Engineer: A tryptophan in a loop marks this site on the ATP synthase F1 complex delta/epsilon subunit N-terminal domain-containing protein from the PVC group.

The target sequence: MRRCTRSWRKARDPAANKERGRRSRLKVTILNPKHVLYEGEARSVFLPGDLAEFELMDHHTPIVSLLRPGNVVVDWKTSIKIKRGMVKFSNNECMVLVEE

The starting nanobody: QVQLVETGGGLVQAGGSLRLSCVASGGAISRFLVGWFRQAPGKERDFVAGITASGGRTYYQDSVKGRFTISRDNAKNTVYLQMNSLKPEDTAVYYCKAFLSSYDEDDDYSYVWGRGTLVTVSS

Computed backbone of the complex, before any changes:
């Protein structure tokens, strides 16, 4: 018996080193009724959830949440101050609808 | 108005340590997502480390992970950046930024920056 371990040998995964250590991105769209406020890829989005702030990252579980007044913060760089809103995250896509 | 003042910068040899402080006034820092950023000469201001309002989660740029630690002391209205094993490439002006989470009709600010503190790491 040789070796069931052969099925996970590193040499059999030629793509393993391409993405090693690199964090995947999620698609982010932030809208108000008139305009697209943000559209692009990001590694993280902070959202002012109704109970507490929370972060969405690559492969977060699906969620729909209402948003309190606060900031939507994309990649620790772009900040959009909102009065209220909602977020839907699924399939690595983050859609945020806001009132500013 | 919330204001932020950074202190603790200075000249240090490679391998040394410094602790930066970001002291808030005009509001409770415990309510805000806070980040440290740095700007080397001729470069854009880059993210270094961040901490949630609750203090339960921290975030680091890859190049500083394991060497820098962000923390907060809400009783002192302060966020710290402990910098260990400093390298010449860490030389920069360091800024803290608070993302204001409260909202009212007359508040136009969504974030505030501090004035910065210079860190110079010599070889």
């Amino acid at each position: 018996m040789r070796r069931c371990t052969r099925s996970w040998r590193k040499a059999r995964d030629p793509a393993a080193n391409k993405e090693r250590g690199r964090r995947s991105r999620l698609k982010v769209t932030i809208l108000n009724p008139k305009h697209v406020l943000y559209e692009g890829e990001a590694r993280s989005v902070f959202l002012p959830g109704d109970l507490a702030e929370f972060e969405l990252m690559d492969h977060h579980t699906p969620i729909v949440s209402l948003l309190r007044p606060g900031n939507v913060v994309v990649d620790w760089k772009t900040s959009i101050k909102i009065k209220r809103g909602m977020v839907k995250f699924s399939n690595n896509e983050c859609m945020v609808l806001v009132e500013e | 108005q919330v204001q932020l003042v950074e202190t603790g910068g200075g000249l240090v040899q490679a391998g040394g340590s410094l602790r930066l402080s970001c002291v808030a006034s005009g509001g409770a820092i415990s309510r805000f997502l806070v980040g440290w950023f740095r700007q080397a000469p001729g470069k854009e201001r880059d993210f270094v480390a961040g901490i949630t309002a609750s203090g339960g989660r921290t975030y680091y740029q890859d190049s500083v992970k394991g060497r820098f630690t962000i923390s907060r002391d809400n009783a002192k209205n302060t966020v710290y950046l402990q910098m260990n094993s400093l390298k010449p490439e860490d030389t920069a002006v360091y800024y803290c930024k608070a993302f204001l989470s409260s909202y009212d009709e007359d508040d136009d600010y969504s974030y505030v920056w501090g004035r910065g503190t210079l860190v110079t790491v010599s070889s």

How do they meet?

Analyst: Numbered sequentially along each chain, without an antibody scheme, that tryptophan is target W76. Binder L33, F37, F47, Y59 and F99 gather around it, while the CDR3 loop also reaches target P69, N71 and K81. All structures and binding effects here are computed, not measured, and may be mistaken. Each step mutates the reference, the best nanobody so far.

Engineer: What do I51W and L100R do?

Analyst: Binder I51 grazes target W76, and the L100 backbone hydrogen-bonds to target N71. Predicted affinity falls. No reliable pose emerges, so contacts cannot explain why.

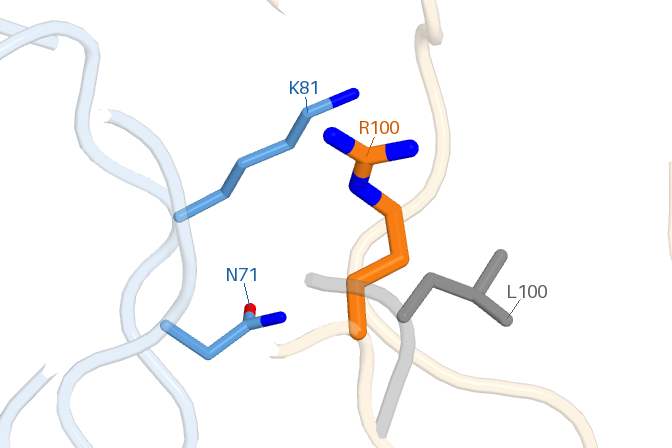
L100R overlaid on the earlier pose, with the old side chain gray, the new one orange, and target N71 and K81 blue. Each close-up shows one of several predicted models, with close polar atoms joined by dashes; the discussion ignores those that don't recur across predictions.

Engineer: And F99I with S102Y?

Analyst: F99 rests on target V73, W76 and S79, while S102 hardly reaches target K81. The modelled interface improves, making this the reference. I99 sits against target N71 and V73. Y102 lies against target P48, A52, E53 and R68 and hydrogen-bonds to the backbone of G49, A52 and E53. Binder S101 also gains bonds to target E53 and N71. The tyrosine plausibly anchors CDR3, though I99 may contribute.

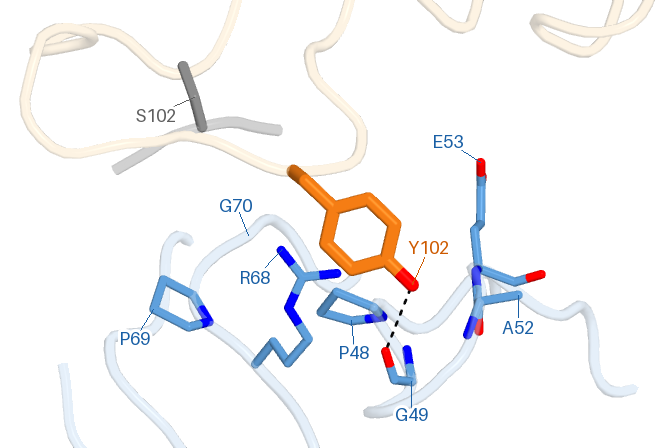
S102Y beside target P48, G49, A52, E53 and R68.

Engineer: What about G55R and Y103V?

Analyst: G55 has no lasting contact. Y103 touches target P69, G70 and K81, bonding to the backbone of P69 and I82. Computed binding goes up sharply, and both mutations stay. V103 keeps the P69 backbone bond and the G70 and K81 contacts, while R55 finds no stable partner. These contacts leave the large gain unexplained.

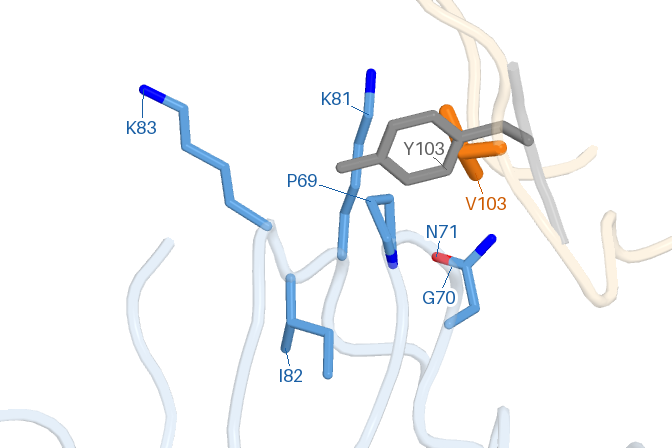
Y103V near target P69, G70, K81 and I82.

Engineer: How do V103Y, Y109W and S110D fare?

Analyst: V103 holds those same contacts, Y109 skims target K81, and S110 hydrogen-bonds to target N71. This step is predicted to be strongly deleterious. Y103 regains its bond to target I82, W109 has no steady partner, and D110 trades the N71 bond for a salt bridge with target K81. That trade or the returning tyrosine could be responsible.

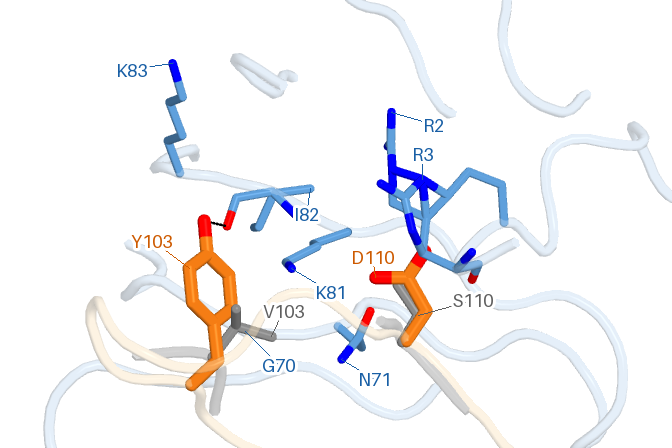
V103Y and S110D near target N71, K81 and I82, with the old binder overlaid on the new pose.

Engineer: What happens with V34I and S101D?

Analyst: V34 only brushes target W76. S101 hydrogen-bonds to target E53 and pairs backbone to backbone with target N71. Predicted affinity falls steeply, leaving no trustworthy pose. Aspartate might be repelled by the acidic E53, but its effect is not isolated.

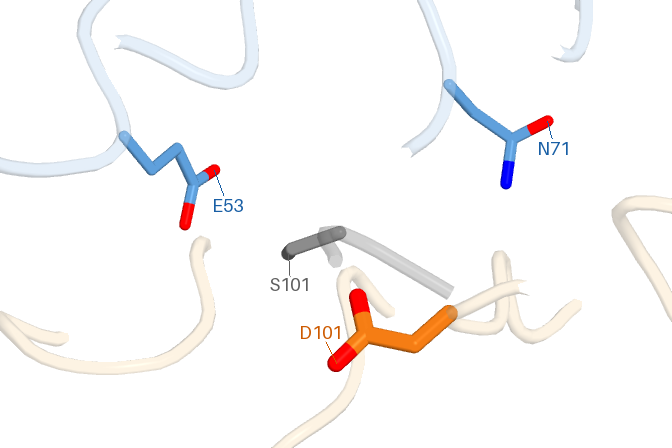
S101D overlaid on the earlier pose, beside target E53 and N71.

Engineer: And Y102T, V103L and S110F together?

Analyst: Y102 occupies the patch around target P48 and E53, V103 bonds to target P69, and S110 to target N71. The modelled interface deteriorates badly, with no dependable pose. Losing the tyrosine ring and the serine hydroxyl could each remove support from CDR3.

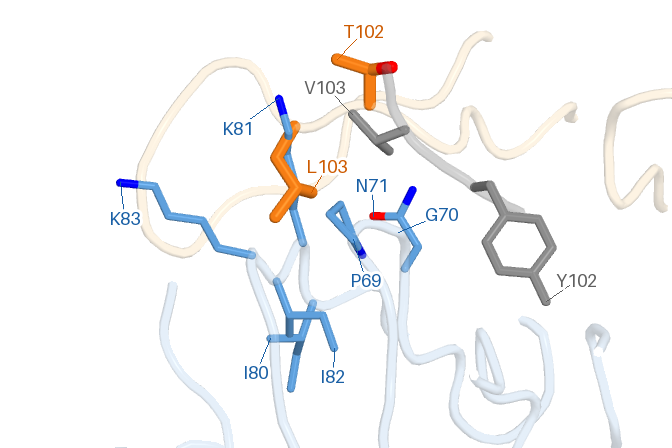
Y102T and V103L overlaid on the earlier pose, near target P69, G70, N71 and K81.

Engineer: What follows from G50S and Y102F?

Analyst: G50 scarcely meets target W76, while Y102 both packs and hydrogen-bonds around target A52 and E53. Computed binding goes down a long way. The pose shifts, S50 presses on W76, and F102 leaves the patch, merely grazing target N71. Phenylalanine lacks only the hydroxyl, which suggests that group holds the ring in place, although S50 could also drive the shift.

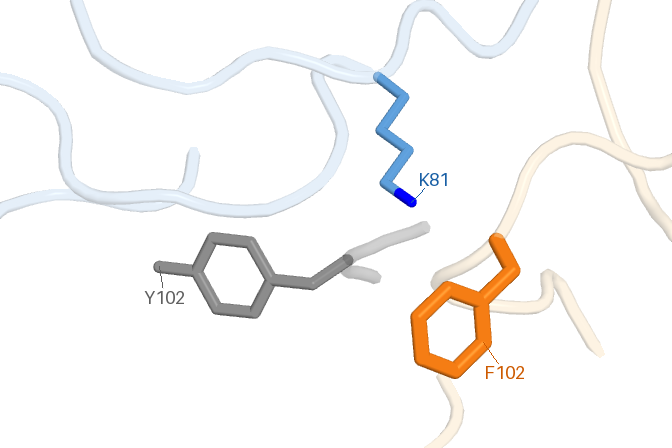
Y102F with target K81, the old binder overlaid on the new pose.

Engineer: How about L100F with S110D?

Analyst: Both original residues hydrogen-bond to target N71, L100 through its backbone. The pair is predicted to impair binding greatly. F100 keeps the backbone bond, while D110 again leaves N71 for target K81. Both steps containing D110 fare poorly, hinting that this salt bridge is a poor substitute, though neither tests it alone.

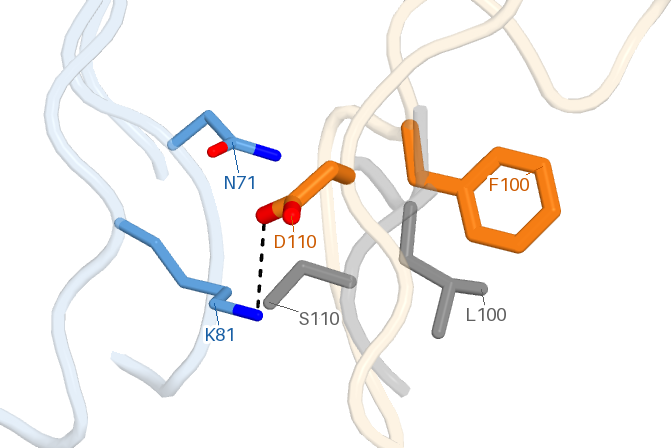
S110D and L100F beside target N71 and K81.

Engineer: What do I51V and Y59D change?

Analyst: I51 lightly touches target W76. Y59 lies across target F46, E55, M57 and W76 and hydrogen-bonds to E55. Predicted affinity rises, and the reference takes both mutations. V51 remains peripheral, while D59 packs against W76 and hydrogen-bonds to it. Binder S54 also gains bonds to target E53. A carboxylate can accept a hydrogen bond from tryptophan's ring NH, which may outweigh the lost packing, though V51 could share the credit.

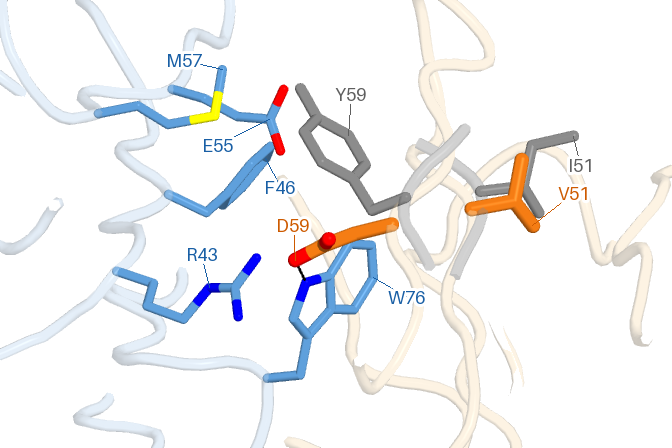
Y59D and I51V near target F46, E55, M57 and W76.

Engineer: And D59Y with S101Q?

Analyst: D59 bonds to target W76, and S101 contacts target F46, E53 and N71. The modelled interface deteriorates markedly. Y59 recovers much of its packing but makes no hydrogen bond to W76. Q101 keeps the N71 pairing and exchanges the E53 bond for one to the backbone of target L47. Losing the W76 bond is a plausible cost, consistent with the previous step.

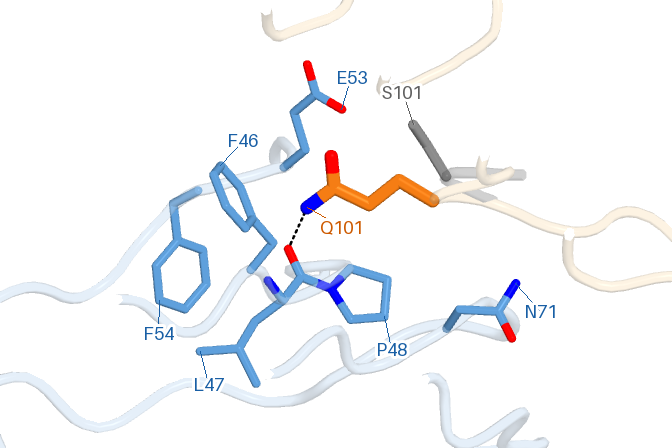
S101Q among target F46, L47, E53 and N71.

Engineer: What is the effect of G50F and Y111L?

Analyst: G50 and Y111 make only glancing contact, with target W76 and S79 respectively. Computed binding goes down heavily. F50 lies against target E55 and W76, the pose moves, and binder T52 and D59 lose W76. L111 stays marginal. Both replacements of G50 accompany a shifted pose, so there may be little room for a side chain there.

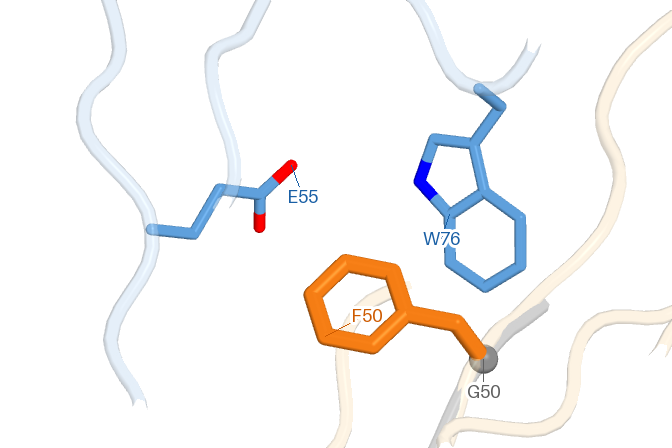
G50F beside target E55 and W76, with the old binder overlaid on the new pose.

Engineer: What about R57H and S110G?

Analyst: R57 just reaches target E55, and S110 bonds to target N71. Together they are predicted to be highly deleterious. H57 gains packing and a hydrogen bond with E55, but G110 loses the N71 bond. The missing serine hydroxyl is again a suspect, as is the loss of positive charge near a glutamate.

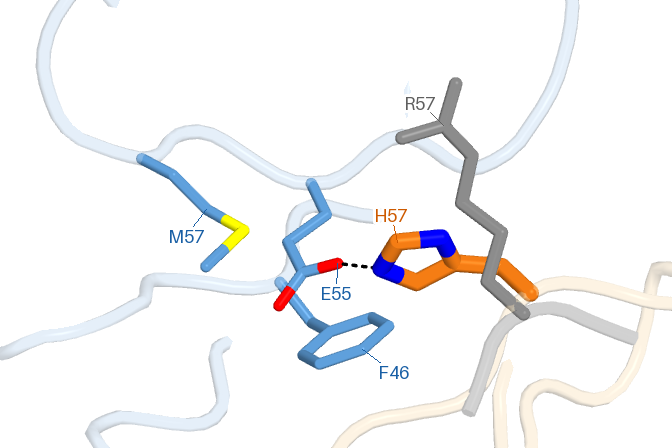
R57H near target F46, E55 and M57.

Engineer: How do L33F, D59Y and S101Q fare?

Analyst: L33 rests on target F46 and W76, D59 bonds to W76, and S101 contacts target F46, E53 and N71. Predicted affinity falls far, and no convincing pose remains to explain it. The step does repeat a pair that was already unfavorable.

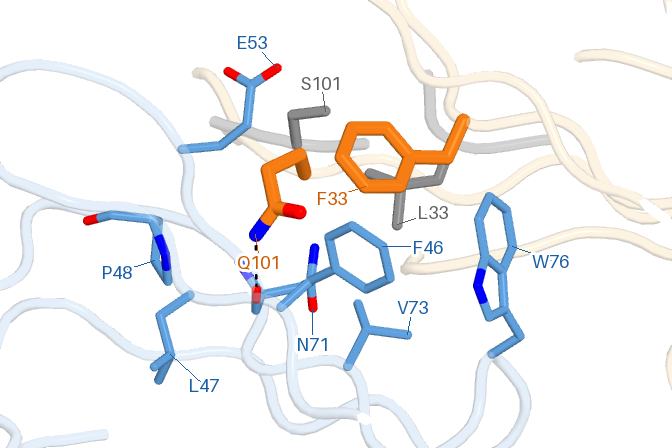
S101Q and L33F with target F46, E53, N71, V73 and W76.

Engineer: And Y102V with V103Y?

Analyst: Y102 covers its patch, bonding to the backbone of target G49 and E53, while V103 meets target P69 and G70. The combination is predicted to impair binding severely. V102 still touches target P48, E53 and R68 but makes none of those bonds. Y103 packs more widely, yet binder L33 and F37 lose target W76. Extra packing at 103 apparently cannot replace the tyrosine at 102.

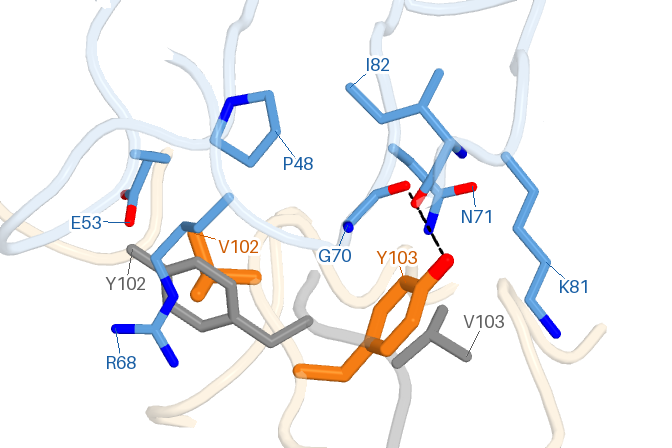
Y102V and V103Y near target P48, E53, R68, G70 and K81.

Engineer: What happens with L33F, T52V and S101Q?

Analyst: L33 touches target F46 and W76, T52 touches W76, and S101 meets target F46, E53 and N71. This step is predicted to be beneficial and becomes the reference. F33 lies on target F46, E53 and V73, V52 spans F46 and W76, and Q101 retains just the N71 backbone pairing. Binder R55 and R57 form salt bridges with target E53 and E55, respectively. Better nonpolar cover of F46 and the charge pairing may both help. L33F and S101Q fare poorly alongside D59Y, so their value seems to depend on keeping D59, adding V52, or both.

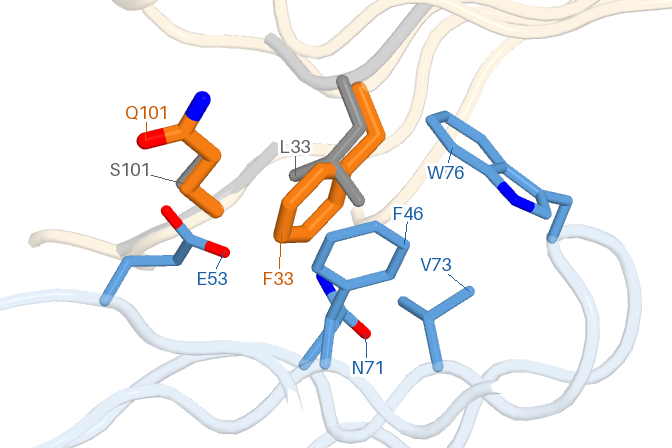
S101Q and L33F beside target F46, E53, N71, V73 and W76.

Engineer: What do V34P and V103I do?

Analyst: V34 skims target W76, while V103 bonds to target P69 and rests on G70 and K81. Computed binding goes down substantially, so the reference stands. Both new residues keep the old contacts, but binder R55 loses its salt bridge and Q101 its pairing with target N71. Proline may distort the backbone beside binder F33, or the larger isoleucine may nudge CDR3.

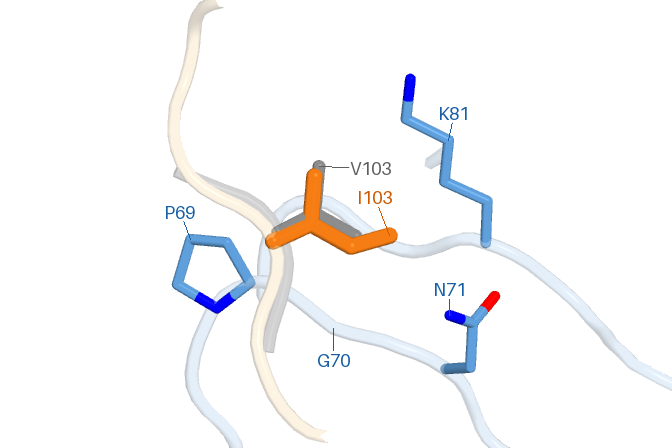
V103I near target P69, G70, N71 and K81.

Engineer: Which design comes out best overall?

Analyst: The one carrying L33F, I51V, T52V, G55R, Y59D, F99I, S101Q, S102Y and Y103V. Its predicted affinity is far above the start's, and its interface is modelled with confidence.

Its sequence: QVQLVETGGGLVQAGGSLRLSCVASGGAISRFFVGWFRQAPGKERDFVAGVVASRGRTDYQDSVKGRFTISRDNAKNTVYLQMNSLKPEDTAVYYCKAILQYVDEDDDYSYVWGRGTLVTVSS

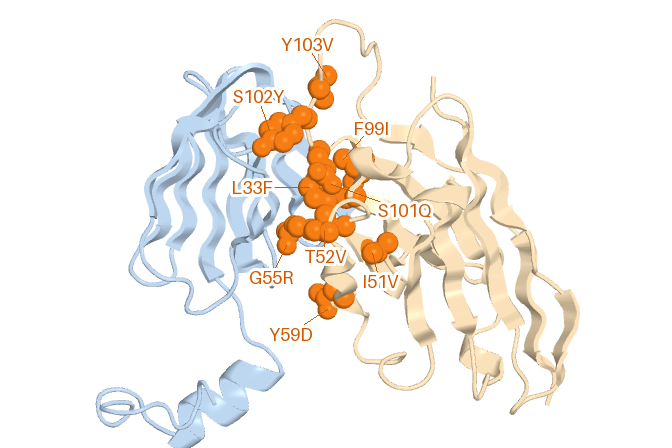
The whole final complex, with the target pale blue, the binder pale orange, and side chains that differ from the start as orange spheres.

Engineer: So what does this target want from a binder?

Analyst: The predictions favor nonpolar cover for target F46, V73 and W76, supplied by binder F33, F47, V52 and I99, with an aspartate at 59 to hydrogen-bond to the tryptophan. Arginines at binder 55 and 57 complement target E53 and E55.

In CDR3, they favor tyrosine at 102, for both packing and bonds to the target backbone, a compact valine at 103, and serine at 110 facing target N71. The backbone of binder 100, 101 and 103 should stay placed to bond with target N71 and P69.

They argue against replacing binder Y102 or S110, enlarging G50 or V103, and introducing aspartate at 101 or proline at 34. Every step combines mutations, so these preferences are inferences, and a new contact alone does not ensure better predicted binding.